Side-chain changes in a nanobody modelled against an OB-fold protein

The target is a Zn-ribbon domain-containing OB-fold protein from Actinomycetes.

Target sequence: MLLDDHPELMPPMTEANRPYWEGCNANELRLQCCSDCATWRFPESPICPNCLGSRSEWLAVSGEATVFSWVVMHQKYFAAVADQAPYLVAMVRLAEGPMMVTTLDIDPADLSIDQPVSLAFRRATATQQIPMFTAVSR

Starting nanobody (VHH) sequence: EVKLVESGGGLVQPGGSLRLSCAASGSLSGFYNIGWYRQTPGKQRDLVADIDNKGRTFYGDSVKGRFTISRDNTKNTVYLQMNSLKPEDTAVYYCYGYSTSGRGYWGQGTQVTVSS

Co-folded model of the target and the binder:
Amino acid sequence: MLLDDHPELMPPMTEANRPYWEGCNANELRLQCCSDCATWRFPESPICPNCLGSRSEWLAVSGEATVFSWVVMHQKYFAAVADQAPYLVAMVRLAEGPMMVTTLDIDPADLSIDQPVSLAFRRATATQQIPMFTAVSR
Amino acid sequence: EVKLVESGGGLVQPGGSLRLSCAASGSLSGFYNIGWYRQTPGKQRDLVADIDNKGRTFYGDSVKGRFTISRDNTKNTVYLQMNSLKPEDTAVYYCYGYSTSGRGYWGQGTQVTVSS
Repeated sequence: MLLDDHPELMPPMTEANRPYWEGCNANELRLQCCSDCATWRFPESPICPNCLGSRSEWLAVSGEATVFSWVVMHQKYFAAVADQAPYLVAMVRLAEGPMMVTTLDIDPADLSIDQPVSLAFRRATATQQIPMFTAVSR
Repeated sequence: EVKLVESGGGLVQPGGSLRLSCAASGSLSGFYNIGWYRQTPGKQRDLVADIDNKGRTFYGDSVKGRFTISRDNTKNTVYLQMNSLKPEDTAVYYCYGYSTSGRGYWGQGTQVTVSS
């Protein structure tokens, strides 16, 4: 899904999440890791969800994940991308712990819960990549 | 059926050049974008370069200034000109196209090896 002509559909790019977006263009999924307890979190937050500490580092995750849930979007909720329905929206659980909403490059007929998937990046605009997940090659 | 077939891989010395081709079995107008990914064993597929149906291009940071993507709509082919090649460019290069039907299609891959 290309968003060059519809920048309002991009997730916000803020000072607080700049390392995440810079990581995407470097082919890394960078998330916050708590400096006090090593808990990974997503989306970005000033406070650790485990220990309530305020110190964190932005580190690259492994890219390994499993499928937690998905939905096939049959309705054309956004006029700007209405010609791309049906499309797949998935929640994946990263090996590091956090869950994230993303896209899968997998036929929905072949999906199963807990299926292993691996990180890749796709173009969202001329200047920005965004995560997607693909089937693990054997 | 939609098919993407890569060619042009091979062995090249550091500093050399290669041109990869991705031939589509149908019209390129059937894709929102077509591009190149690369993968080394045990690693993720990294987006290298991409071109959309309006001619807009994207390059990964590690290849900007060295690689150029282009398209020829009359031959239904997308090209990746790879200059100033480095050992870290060694990988299997895959063509990927995101179809207007909402599906992604992968080619079979072509090996590029940069070594003296």

Every structure and every effect on binding described here comes from a predictive model's assessment of the interface, not from measurement.

The first design changes binder aspartate 50 to tyrosine and arginine 56 to glutamate, both in CDR2 (numbering is sequential along each chain). In the starting nanobody, the initial template, Asp50 forms a salt bridge with target Arg123, and Arg56 pairs with target Asp4 and Asp5. The design ranks worse. No reliable complex emerges, plausibly because Arg123 loses an acidic partner while a new negative charge faces two target aspartates.

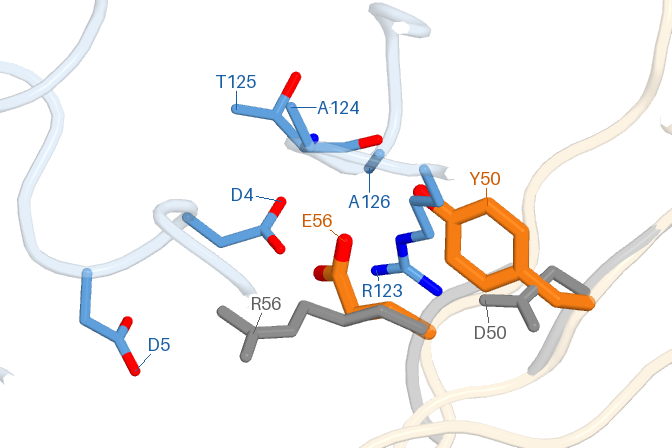
Aspartate 50 to tyrosine and arginine 56 to glutamate, overlaid on the template's pose, with old side chains gray, new ones orange, and target residues, including Asp4, Asp5 and Arg123, blue. Each close-up shows one of several predicted models, with close polar atoms joined by dashes; the text counts only contacts that most of the models share.

The second design changes tyrosine 32 to glutamate in CDR1, where the tyrosine hydrogen-bonds to target Asp83 and rests against Gln84. The predicted effect is positive, and this design becomes the template. Glu32 lies against target Met1 and Leu2 and hydrogen-bonds to the Leu2 backbone and to Gln84. A flexible carboxylate probably suits the target's amino terminus better than a bulky ring does.

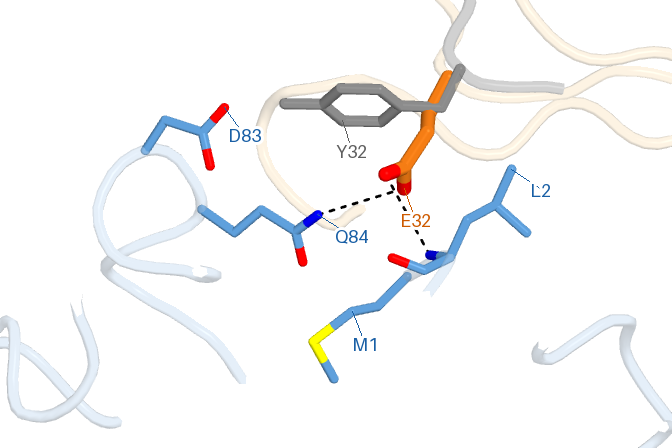
Tyrosine 32 to glutamate, with target Met1, Leu2, Asp83 and Gln84.

Next, asparagine 33 to serine is combined with aspartate 50 to glutamine. Binder Asn33 contacts target Leu2, while Asp50 pairs with target Arg123. The calculation strongly disfavors the pair and cannot place the binder with confidence. Loss of the charge at position 50 is a likely cause, although the serine may contribute.

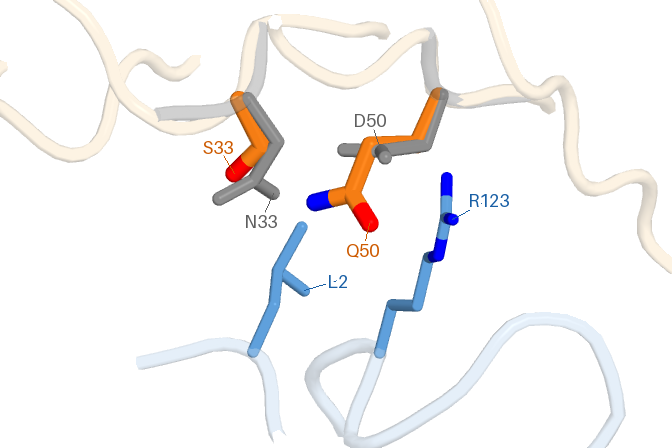
Asparagine 33 to serine and aspartate 50 to glutamine, overlaid on the template's pose beside target Leu2 and Arg123.

The fourth design changes isoleucine 51 to leucine and tyrosine 105 to isoleucine. Binder Ile51 only grazes target Arg123, and binder Tyr105 has no lasting contact. The ranking is essentially unchanged, so the template stays. Neither new residue engages the target steadily, which suggests that both positions are peripheral, although binder Tyr96 gains contact with target Asp105.

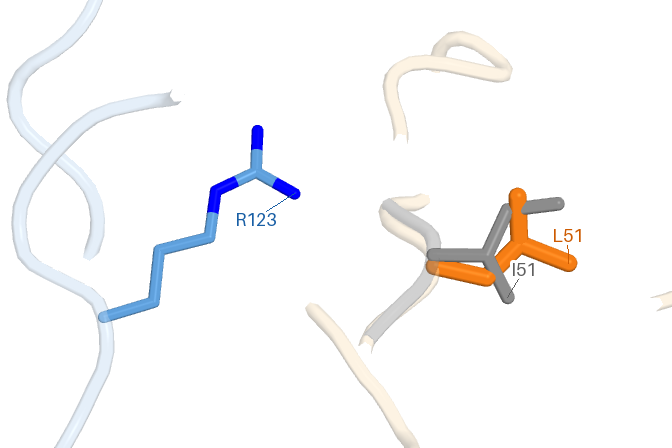
Isoleucine 51 to leucine, with target Arg123.

Changing serine 99 to arginine alters a CDR3 residue that makes no consistent contact with the target. This design scores level with the template and is not kept. The arginine finds no partner either, so its charge apparently goes unused.

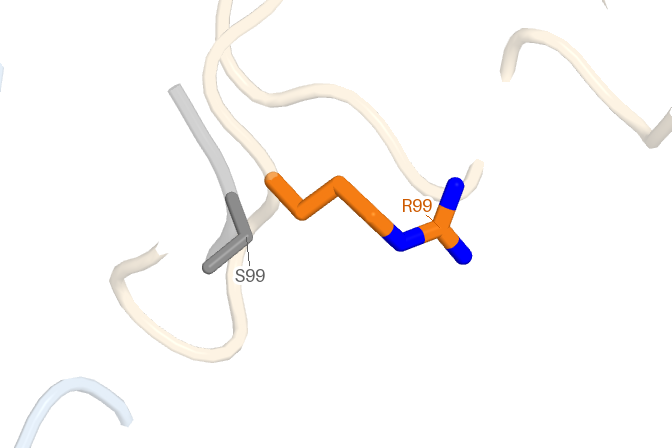
Serine 99 to arginine, with no target residue near enough to show.

The sixth design changes tyrosine 96 to phenylalanine at the base of CDR3, where the tyrosine lightly touches target Asp105 and Met132. It is expected to reduce affinity greatly, and no dependable binding mode is found. Only a hydroxyl is removed, which implies that this group matters, but such faint contacts do not explain the size of the effect.

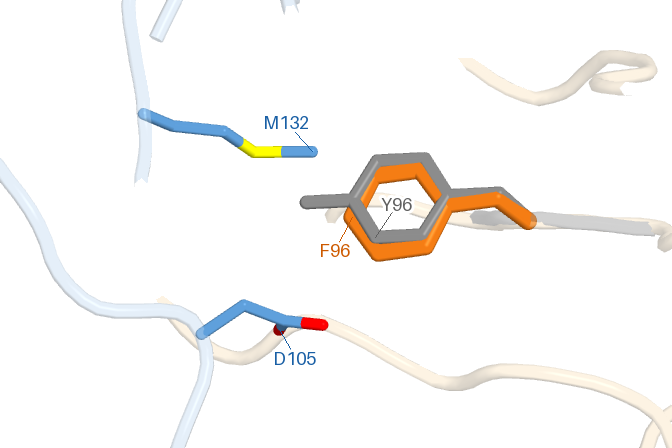
Tyrosine 96 to phenylalanine, overlaid on the template's pose near target Asp105 and Met132.

Another design joins glutamate 32 to tyrosine with tyrosine 98 to phenylalanine. Binder Glu32 contacts target Met1, Leu2 and Gln84, and binder Tyr98 hydrogen-bonds to the Met1 backbone and Gln84. The result scores below the template. Tyr32 touches only Gln84, and Phe98 merely brushes Met1 and Gln84. Both positions lose hydrogen bonds to the target's amino-terminal segment, which probably accounts for the decline.

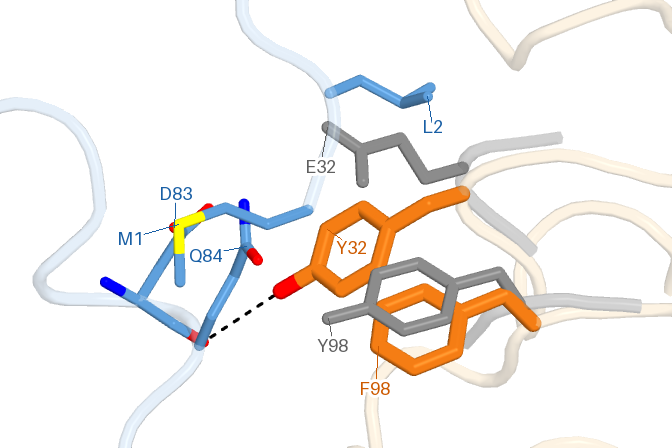
Glutamate 32 to tyrosine and tyrosine 98 to phenylalanine, with target Met1, Leu2, Asp83 and Gln84.

The eighth design changes phenylalanine 58 to asparagine in CDR2 and arginine 103 to leucine in CDR3. The phenylalanine lies against target Arg123 and Gln129, and the arginine forms a salt bridge with target Asp107. This design ranks far worse, and its placement on the target is uncertain. Leucine cannot replace the salt bridge, a plausible cause, though the two changes are not separated.

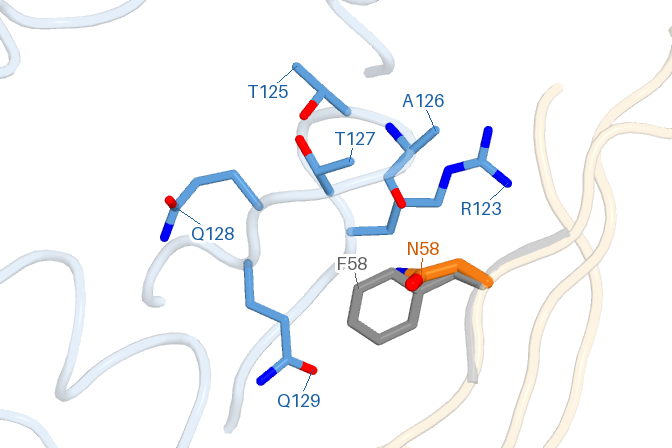
Phenylalanine 58 to asparagine, overlaid on the template's pose near target Arg123 and Thr125 to Gln129.

In CDR1, glycine 30 to asparagine adds a side chain at a position with no stable target contact. The predicted effect is neutral, and the template is retained. Asn30 also stays clear of the target, which presumably explains the tolerance.

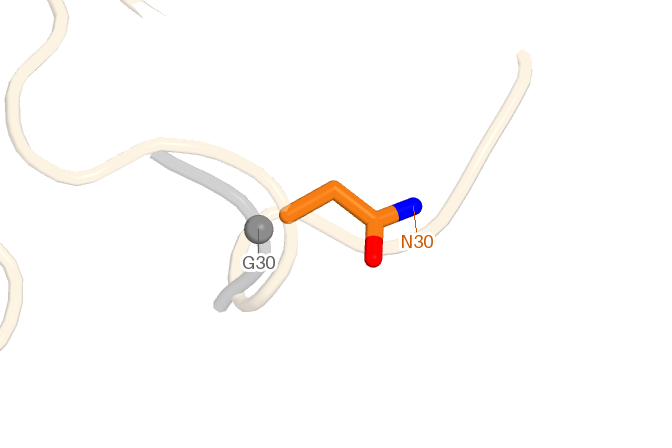
Glycine 30 to asparagine, with no target residue within drawing distance.

The tenth design changes threonine 57 to serine and serine 101 to phenylalanine. Binder Thr57 skims target Arg123 and Ala126, and binder Ser101 skims target Asp83 and Gln84. The combination is heavily disfavored and yields no trustworthy complex. A large nonpolar ring may fit poorly beside that polar target loop, but the marginal contacts leave the cause open.

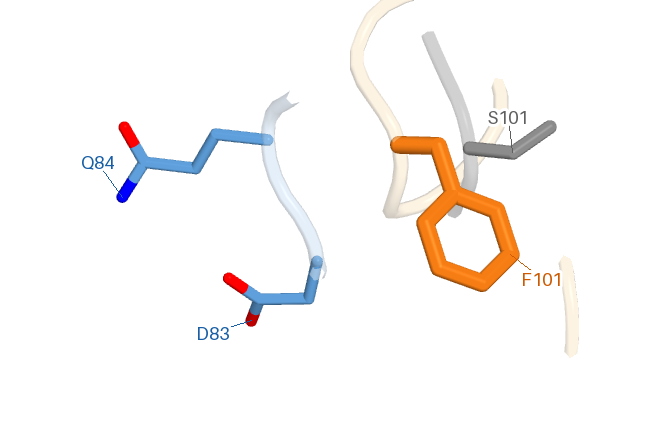
Serine 101 to phenylalanine, with target Asp83 and Gln84.

Phenylalanine 58 to glycine is then paired with threonine 100 to isoleucine. Binder Phe58 leans on target Arg123 and Gln129, whereas Thr100 in CDR3 scarcely reaches target Asp83 and Gln84. The design scores above the template and replaces it. Both new residues make only glancing contact, and the gains lie elsewhere: binder Arg45 meets target Val136, and binder Tyr96 hydrogen-bonds to target Asp105. Binder Asn33 loses its contact with target Leu2, and binder Asp52 its salt bridge to Arg123. Removing the ring may let the nanobody settle differently on the target.

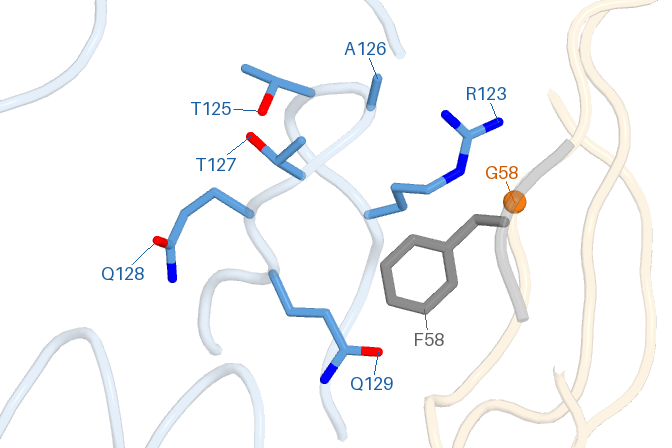
Phenylalanine 58 to glycine, with target Arg123 and Thr125 to Gln129.

The twelfth design changes glycine 30 to asparagine and glycine 58 to phenylalanine. The first glycine has no steady partner, and the second hardly touches target Arg123. The predicted effect is negative. Phe58 packs against target Arg123, Ala126 and Gln129, but binder Arg45 leaves target Val136 and binder Tyr96 loses its hydrogen bond. Since Asn30 alone is neutral on the previous template, the ring is the likely cause, apparently gaining local contacts at the expense of better ones elsewhere.

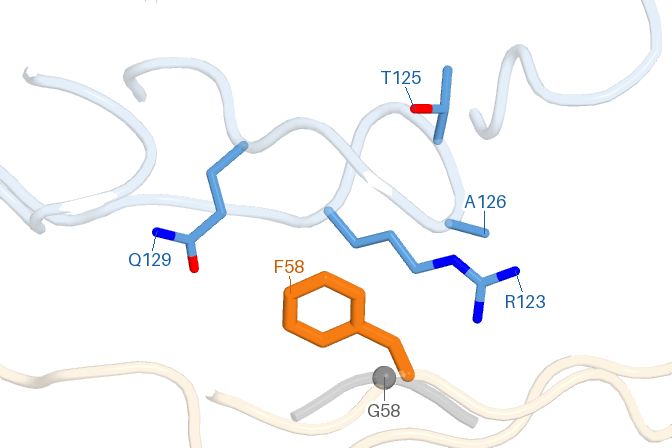
Glycine 58 to phenylalanine, with target Arg123, Thr125, Ala126 and Gln129.

The next design changes asparagine 33 to isoleucine and tyrosine 96 to phenylalanine. Binder Asn33 now only grazes target Met1 and Arg123, while Tyr96 hydrogen-bonds to target Asp105 and packs against it and Met132. Affinity is expected to fall sharply, and the model settles on no clear arrangement. The missing hydroxyl could suffice, as in the sixth design, so little can be inferred about Ile33.

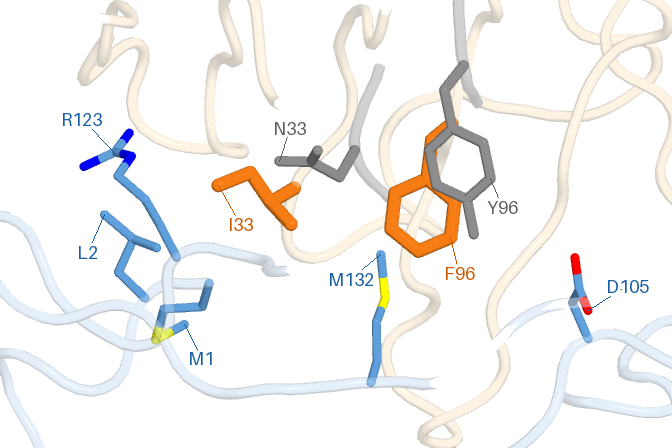
Asparagine 33 to isoleucine and tyrosine 96 to phenylalanine, with target Met1, Leu2, Asp105, Arg123 and Met132.

The fourteenth design changes arginine 56 to glycine and tyrosine 98 to phenylalanine. Binder Arg56 touches target Asp4, pairs with Asp5 and makes a backbone hydrogen bond to Arg123, while binder Tyr98 now rests on target Asp105. The calculation favors this design, and both changes enter the template. Gly56 keeps the backbone bond, and Phe98 packs against target Thr103 and Arg122. In the binder's framework, Tyr37, Gln39 and Gln44 gain contacts with target Met132, Ser137 and Ala120, respectively, although the hydrogen bonds from Glu32 to target Gln84 and from Tyr96 to target Asp105 disappear. A closer framework fit may outweigh these losses, but neither change can be credited alone. Unlike in the seventh design, Tyr98 here has no hydrogen bond to the target to give up.

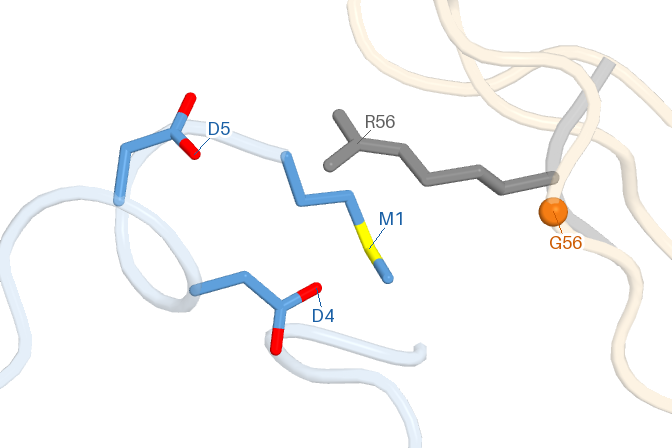
Arginine 56 to glycine, with target Met1, Asp4 and Asp5.

On this template, aspartate 50 to serine alters the CDR2 residue that lies against target Arg123 and forms a salt bridge with it. The design scores far below the template, with no convincing bound orientation. This single change isolates position 50, where serine is probably too short and lacks the charge to hold the arginine.

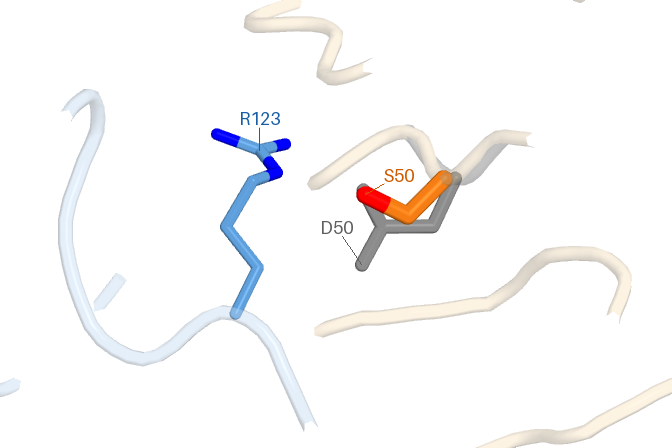
Aspartate 50 to serine, overlaid on the template's pose beside target Arg123.

The sixteenth design changes glutamate 32 to tyrosine and asparagine 33 to glutamate. Both old residues touch target Met1, and Glu32 also bonds to the target's Leu2 backbone and now pairs with its Arg122. The predicted effect is strongly negative. Tyr32 only rests on Leu2, while Glu33 touches Met1 and takes over the salt bridge. Framework contacts shift too, with those to target Ala120 and Val136 lost. Moving the acid along by one position apparently does not replace Glu32, perhaps because the backbone bond is missing.

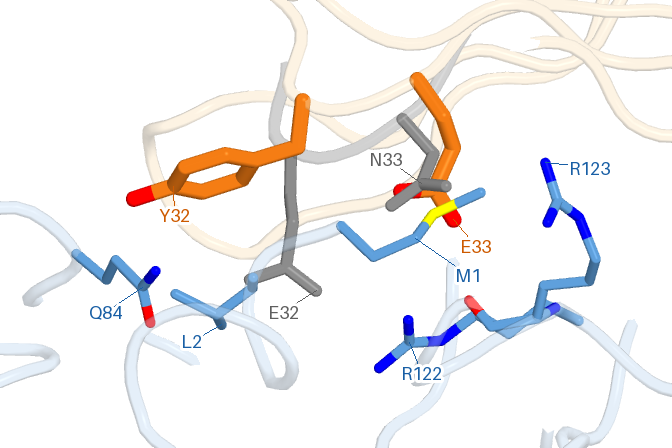
Glutamate 32 to tyrosine and asparagine 33 to glutamate, with target Met1, Leu2, Gln84, Arg122 and Arg123.

Glycine 104 to leucine alters a CDR3 residue whose backbone hydrogen-bonds to the backbone of target Leu104. The design ranks much worse, and the binder can no longer be positioned reliably. Such a close approach of two main chains probably leaves no room for a large side chain.

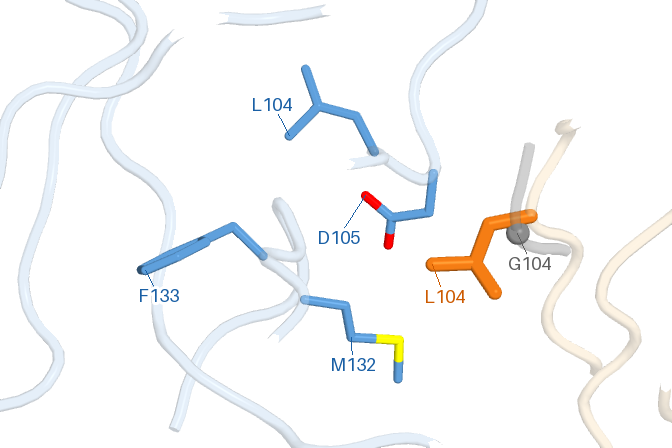
Binder glycine 104 to leucine, overlaid on the template's pose near target Leu104, Asp105, Met132 and Phe133.

The eighteenth design changes glutamate 32 to asparagine and phenylalanine 98 to tyrosine. Binder Glu32 engages target Met1, Leu2 and Arg122, and binder Phe98 lies on target Thr103 and Arg122. The pair is expected to reduce affinity. Asn32 only brushes target Leu2 and Gln84, and Tyr98 keeps Arg122 but not Thr103. Binder Asp52 regains its salt bridge to target Arg123, evidently without compensating. The shorter, neutral asparagine is a likely cause, though the added hydroxyl may share the blame.

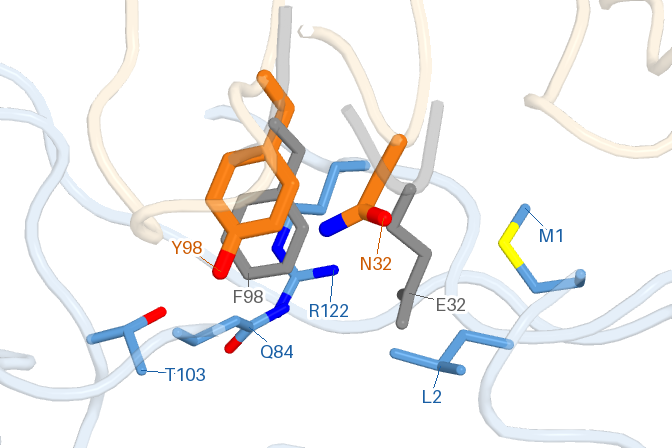
Glutamate 32 to asparagine and phenylalanine 98 to tyrosine, with target Met1, Leu2, Gln84, Thr103 and Arg122.

The best design overall is the fourteenth, which differs from the start by Glu32, Gly56, Gly58, Phe98 and Ile100. It ranks far better than the starting nanobody, and its interface is predicted with confidence.

Final sequence: EVKLVESGGGLVQPGGSLRLSCAASGSLSGFENIGWYRQTPGKQRDLVADIDNKGGTGYGDSVKGRFTISRDNTKNTVYLQMNSLKPEDTAVYYCYGFSISGRGYWGQGTQVTVSS

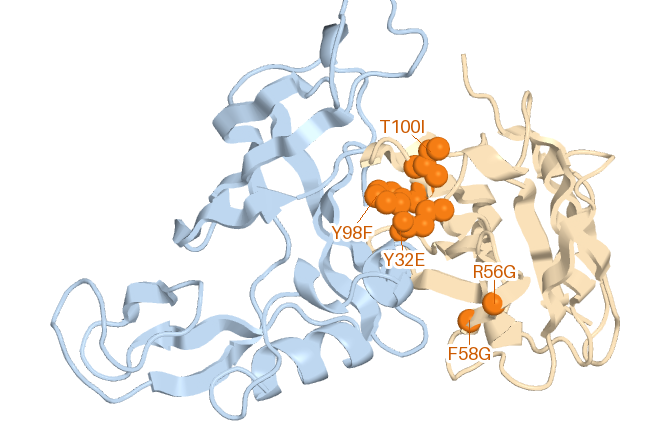
The whole final complex, with the target pale blue, the binder pale orange and the side chains that differ from the start as orange spheres.

Against this target, the predictions favor a binder with two well-placed acids: Asp50 facing target Arg123, and Glu32 reaching the target's amino terminus and Arg122. In CDR3 they favor tyrosine over phenylalanine at 96 and glycine at 104, where the backbones meet. Paired changes give less direct support to Arg103 opposite target Asp107, to Phe98 against target Thr103 and Arg122, and to glycines at 56 and 58. The binder's framework also carries the modelled interface, with Tyr37, Gln39, Gln44, Arg45 and Trp106 lying along target Ala120, Phe121 and the stretch from Met132 to Ser137. Binder positions 30, 51, 99 and 105 tolerate the changes tried but gain nothing. The predictions argue against removing either acid or the Tyr96 hydroxyl, adding bulk at 104, and restoring the ring at 58.